Nanobody variants against a bacterial MIP18 family-like domain-containing protein

This site asks one binder to handle two kinds of chemistry. The target, a bacterial MIP18 family-like domain-containing protein, presents a nonpolar patch around a strand, and beside it a proline-rich loop leading into a stretch with many polar and charged groups. A nanobody has to cover the first while finding partners for the polar atoms it buries in the second.

Target sequence: MAKKLTKKDVIDALYNVIDMEIGLDIVNLGFVYGIDIDDDNNVKVVMTLTTPGCPLVAPLQEDVANRLKEIGANDVQVELVWDPPWNPSMMSEEARKRLLGE

Starting nanobody: EVQLVESGGGLVQAGGSLRLSCAASGFTISGDSMGWYRQAPGKQRVVVASISTGGSTWYANSVKGRFTISRDNAKNTVYLQMNSLKPEDTAVYYCARYHFGDGLVNVSWGQGTQVTVSS

The predicted pose of the binder on its target:
């Protein structure tokens, strides 16, 4: 019997997904807007990027899907959204310290 | 209930100034990054300025040097001082709250205030 995933389980896995241009994980970058998990461990991740049309979209979506399947997700949907548009103040305090010198 | 209420919009001639206010309730703004967005007719909403919990500010290039974001944590209010206004600044301006909780970014919006800059 597969153990039901929690939002925490998903977020912990997403910390391993690195935006290779910036060099920091998508959670600290403030890219993750939402997570939905159903009773069958189907996971939907709602996320954004710094700009539309980034060529790294497909590899990043694939990395998200692979990481979540490794922890027991059944089906993984990555929904990219552009509203609200991302800006640097959406990063975690940790990311702002590392990238912006706060 | 989280609420953001914008005010201070209106009609102004090019070269003029306006000060927008965003009164927050249902949370204390000191713990969150805050921002101003705008949406011109037929265009997507874009970020204009933001301010972190630590006081660092960020501005879109189109407004840098003309607009200033600030916060007054005691009044639970965020401001946008808009100087040297241009017709291109005409838009509905929205206050936003960025709440970073449990690895997610939650954005709360106000209903917006109209700014119209005539030539």

All structures are computed, and the effect of each change is inferred from a modelled interface, not measured. Numbering is sequential along each chain and follows no antibody scheme.

At the start, the nanobody's CDR3 reaches the patch around target I11 and V32, its framework meets target D83 to N87, and CDR1 and CDR2 face target residues from N87 to E102. This design is the current lead until a variant outranks it.

Round 1 makes W58S and D102L. Per the model, the pair probably lowers affinity. In CDR2, W58 lies against target N87 and P88, whereas serine reaches only P88. Binder position 102 grazes target I11 either way. The lost aromatic surface is the likelier cause, though the changes are not tested separately.

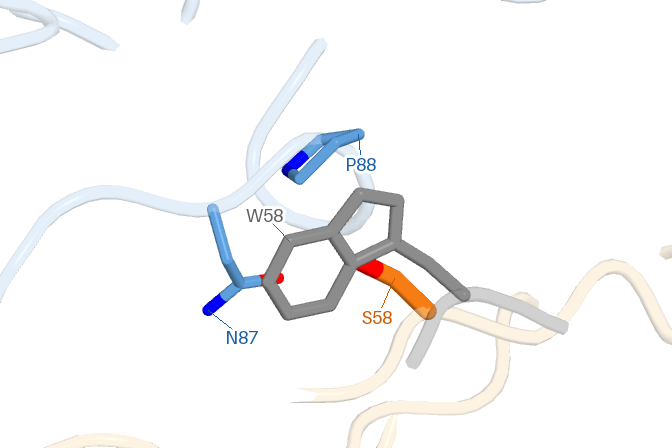
W58S beside target N87 and P88, with the old side chain gray, the new one orange and target residues blue. In every panel, a dashed line is a polar contact in that particular model; the description keeps to bonds found in a majority of the models.

Round 2 introduces T53W and V105I into the current lead, producing a large predicted loss in binding. T53 hydrogen-bonds to target R96, while V105 rests on target G30 and Y33 and pairs backbone to backbone with V32. The variant cannot be placed reliably. Either larger side chain could be crowding a close fit.

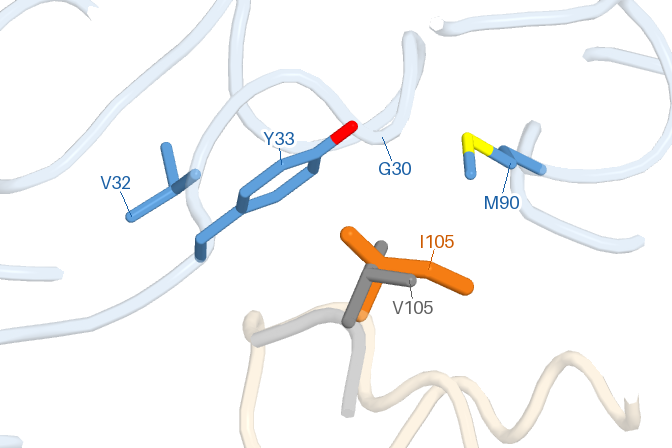
V105I with target G30, V32, Y33 and M90.

Round 3, F100S — predicted call: no real difference. The CDR3 phenylalanine leans on target S92, and serine holds no lasting contact, so the ring seems to contribute little. The lead keeps F100.

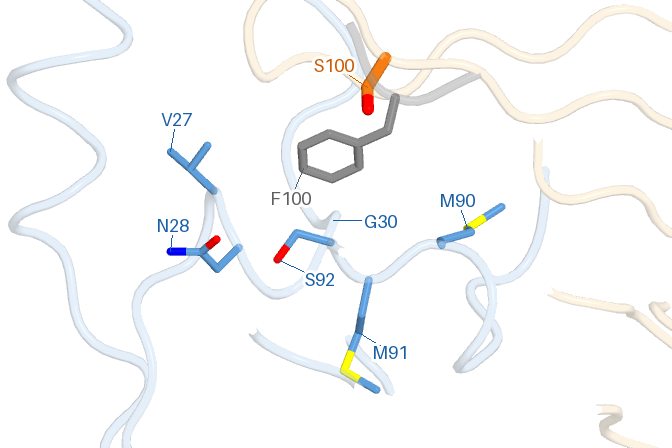
F100S near target M90, M91 and S92.

Round 4 makes I51Q and S56K, which per the model probably leave affinity about the same. Binder position 51 only brushes target S89 in both forms. Lysine trades serine's hydrogen bond to target E102 for one to the backbone of target L100, still lying against E102. The exchange looks even, and neither change is kept.

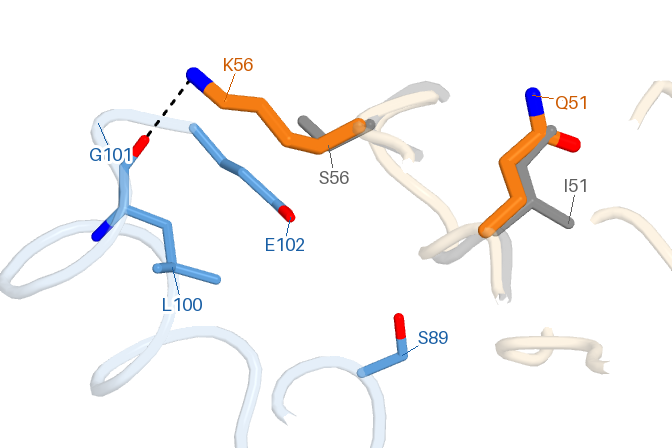
S56K and I51Q with target S89, L100, G101 and E102.

Round 5 puts G103I into the current lead, and predicted binding falls sharply. This CDR3 glycine skims target I11, V27 and V32, and with isoleucine no dependable pose emerges. Despite the nonpolar surroundings, the loop may lack the room or backbone geometry for a beta-branched residue.

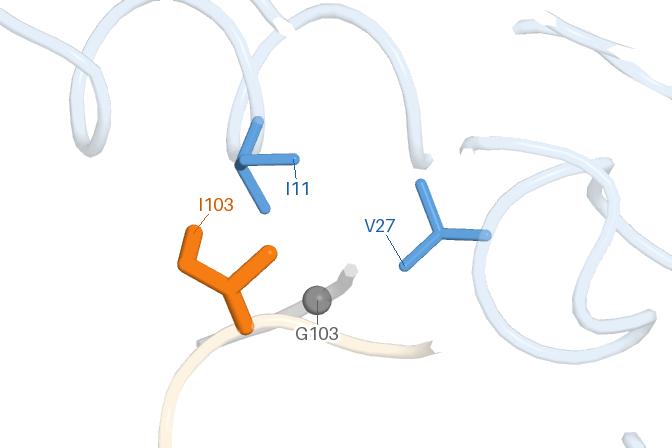
G103I, laid onto the earlier design's pose, with target I11 and V27.

Round 6, G103M with L104Q — predicted call: worse. Flexible methionine does settle against target I11 and V27. However, L104 contacts target I11, V32, G34 and I35, and glutamine retains only G34. A polar amide in this greasy patch may cost more than the methionine returns.

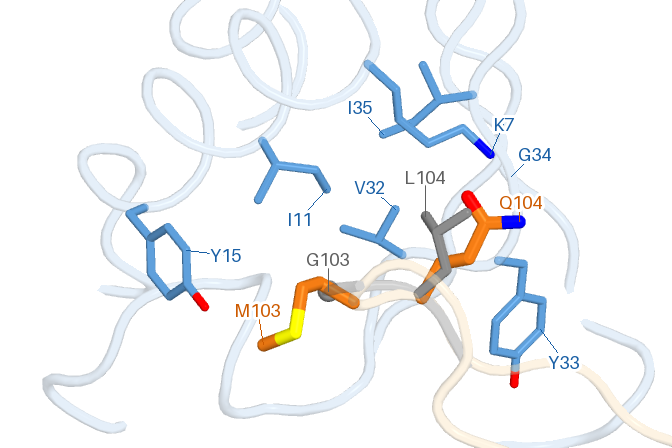
L104Q and G103M with target I11, V32, G34 and I35.

Round 7 makes S50L and V107F. Per the model, they probably lower affinity greatly. S50 in CDR2 hydrogen-bonds to target N87 and S89, and V107 in CDR3 sits on target P84. The variant has no trustworthy pose. Leucine cannot replace the hydroxyl's bonds, and both changes add bulk, so either may be responsible.

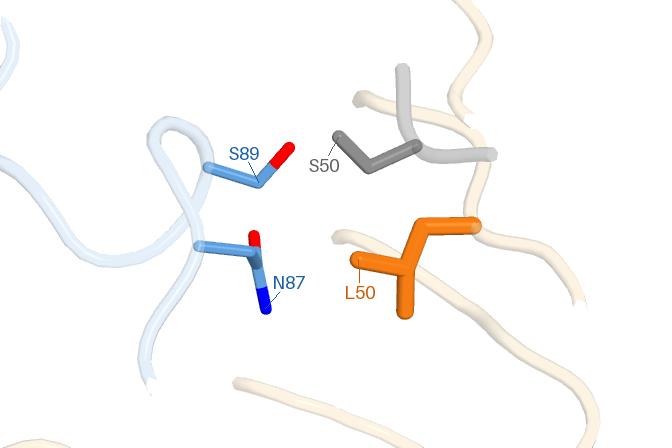
S50L with target N87 and S89.

Round 8 introduces Y98H and F100Q into the current lead, producing a predicted gain in binding. Y98 hydrogen-bonds to target N87 and touches S89 and M90, while histidine instead bonds to S89. Glutamine gives up the ring's contact with target S92, lies against M90 and hydrogen-bonds to the backbone of M90 and M91. Satisfying those backbone groups plausibly helps, but the credit belongs to the pair. Both changes carry forward.

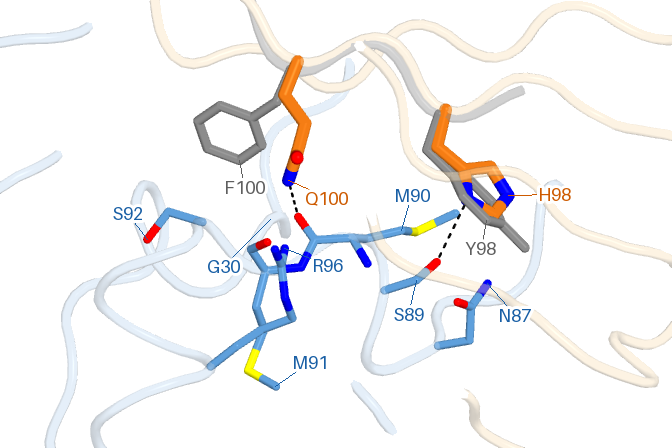
F100Q and Y98H with target N87, S89, M90, M91 and S92.

Round 9, L104N with V107P — predicted call: far worse. Asparagine reduces leucine's broad contact to a glancing one with target I11, and proline leaves target P84 and scarcely reaches M90. Binder S33, S52 and S56 also lose packing, suggesting that disturbing CDR3 shifts the whole nanobody.

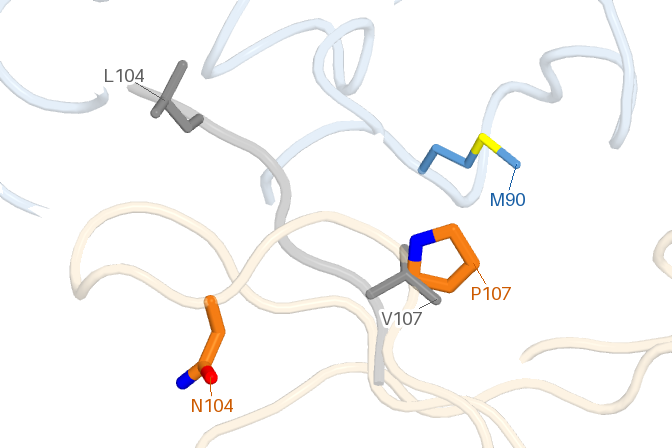
L104N and V107P near target M90, with the old binder laid onto the new pose.

Round 10 makes D102P and L104F, which per the model probably lower affinity by a wide margin. Proline grazes target I11 as aspartate does, but phenylalanine keeps only target V32 of leucine's partners. Binder Q100 also loses its packing against target M90, and binder V105 against target Y33. The ring may be a poor shape for the patch, or proline may distort the loop.

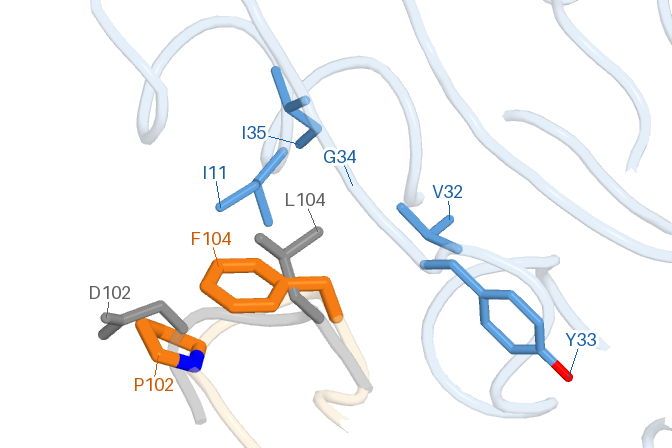
L104F and D102P with target I11 and V32 to I35.

Round 11 brings Q100L and V105D into the current lead, with a large predicted loss in binding and no credible pose. Leucine cannot make glutamine's hydrogen bonds to the target backbone at M90 and M91. Aspartate puts a charge where valine nestles among target G30, Y33 and M90. Either mismatch could account for the result.

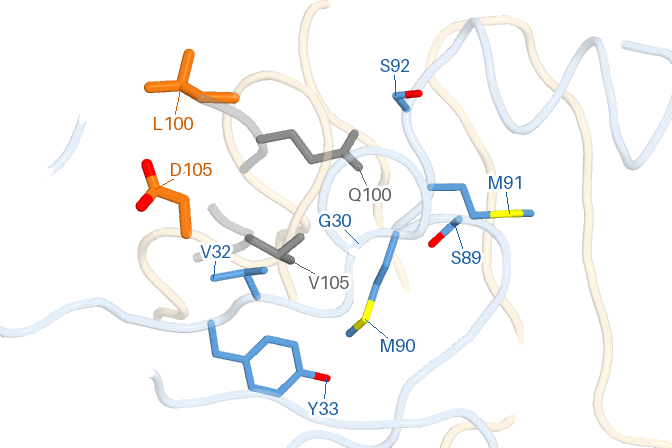
V105D and Q100L, laid onto the earlier design's pose, with target G30, Y33, M90 and M91.

Round 12, S50Y with H98Y — predicted call: far worse. In the lead, S50 bonds to target N87 and S89, and H98 to target S89, but the variant's placement is uncertain. Since the starting design accommodates Y98, suspicion falls on the bulky ring replacing S50.

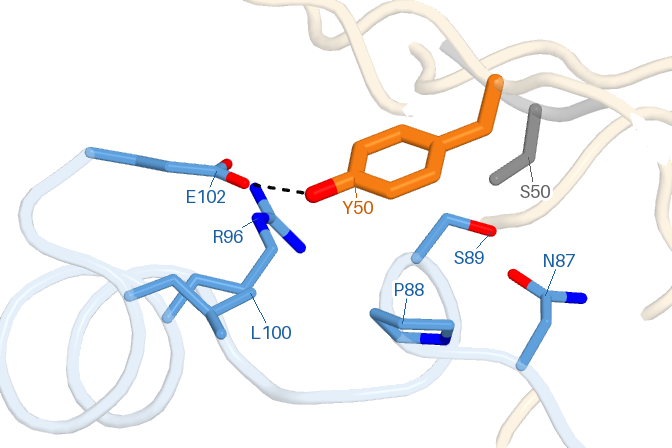
S50Y with target N87, P88 and S89.

Round 13 makes S56N, which per the model probably does not alter affinity. Asparagine preserves both the hydrogen bond and the packing with target E102, apparently doing the same job as serine. The lead keeps S56.

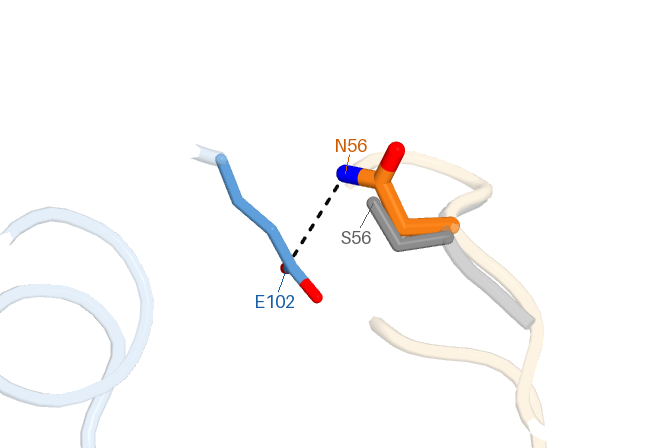
S56N with target E102.

Round 14 introduces S33K into the current lead, producing a large predicted loss in binding. This CDR1 position keeps its hydrogen bond to the backbone of target S89 but no longer fits snugly against it. Binder S50 loses its bonds to target N87 and S89, and binder Q44 takes over from Y37 in packing against target P85. The long lysine seems to push the interface out of register.

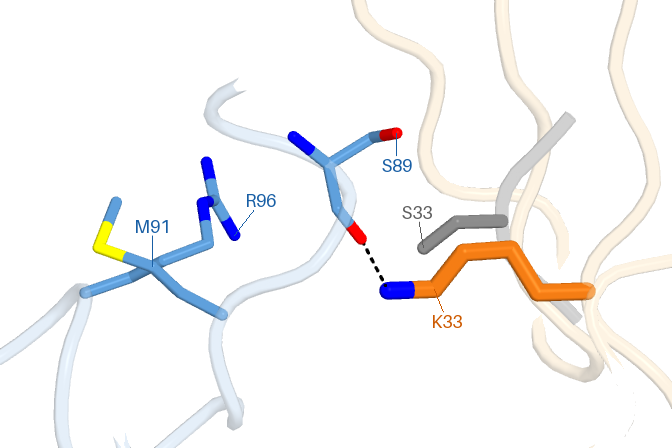
S33K with target S89, M91 and R96.

Round 15, G31K with H98I — predicted call: better. Binder position 31 in CDR1 has no persistent target contact before or after. Isoleucine exchanges histidine's hydrogen bond to target S89 for contact with target M90. That nonpolar pairing is a reasonable explanation, although lysine could add long-range attraction to this acidic target. Both changes carry forward.

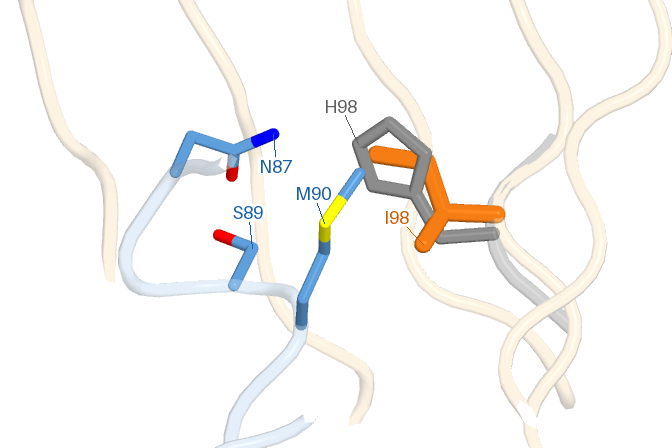
H98I with target N87, S89 and M90.

Round 16 makes S50T and S52Q. Per the model, they probably lower affinity. Threonine bonds to and presses on target S89 but drops the bond to N87. S52 rests against target R96, while glutamine touches and hydrogen-bonds to both S89 and R96. Meanwhile binder S33 loses its hold on target S89, and binder S56 its bond to target E102. The larger residues appear to gain contacts at their neighbours' expense.

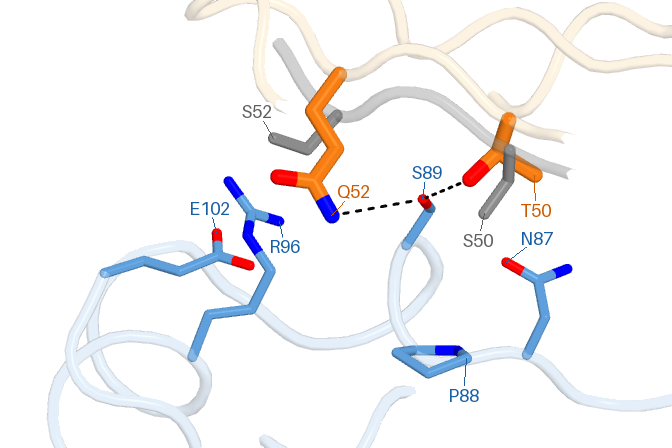
S52Q and S50T with target N87, S89, R96 and E102.

Round 17 puts G54K into the current lead, producing a predicted gain in binding. The CDR2 glycine only skims target R96, whereas lysine forms a salt bridge with target E93 and lies along E102. A long, positive side chain seems well suited to these acidic neighbours, and the change carries forward.

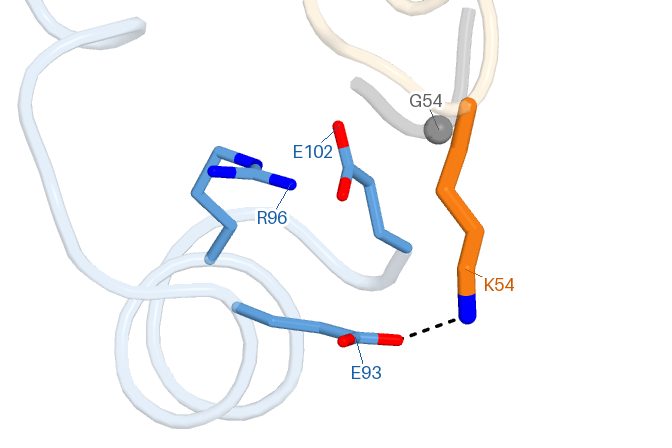
G54K with target E93, R96 and E102.

Round 18, K54Y with W58G — predicted call: far worse. Tyrosine cannot form the salt bridge to target E93, and glycine removes the ring covering target N87 and P88. The variant has no reliable pose, and the share of each loss is unresolved.

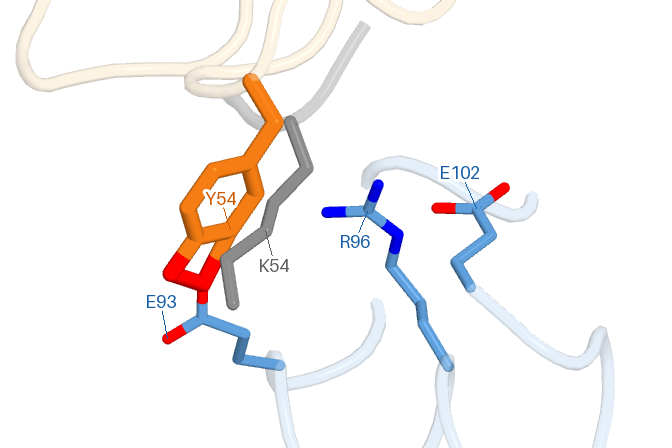
K54Y with target E93, R96 and E102.

The best design overall is the round 17 lead, which is predicted to bind far better than the start and has a confidently modelled interface. Its net changes are G31K, G54K, Y98I and F100Q.

Final nanobody: EVQLVESGGGLVQAGGSLRLSCAASGFTISKDSMGWYRQAPGKQRVVVASISTKGSTWYANSVKGRFTISRDNAKNTVYLQMNSLKPEDTAVYYCARIHQGDGLVNVSWGQGTQVTVSS

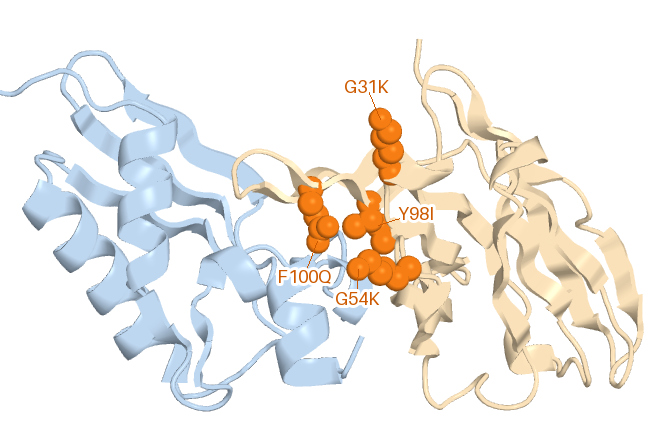
The final complex, with the target pale blue, the binder pale orange and side chains that differ from the start as orange spheres.

On the nonpolar side, the predictions favor moderately sized aliphatic residues in CDR3: L104 against target I11, V32, G34 and I35, V105 along target V32 and Y33, V107 on target P84 and I98 on target M90, with glycine kept at binder position 103. On the polar side, they favor small serines at binder positions 33 and 50 facing target S89, Q100 bonding to the target backbone, and K54 pairing with target E93. The favored design also retains W58 over target N87 and P88, and framework Y37, R45 and W109, never varied here, along the target's proline-rich loop. Binder position 56 accepts several polar residues.

The predictions disfavor added bulk at binder positions 33, 50 and 103, polar or aromatic replacements for L104, a charge at 105 and removal of the W58 ring. Single changes support the preferences at 33, 54 and 103, while the other gains and losses come from paired changes and are less certain.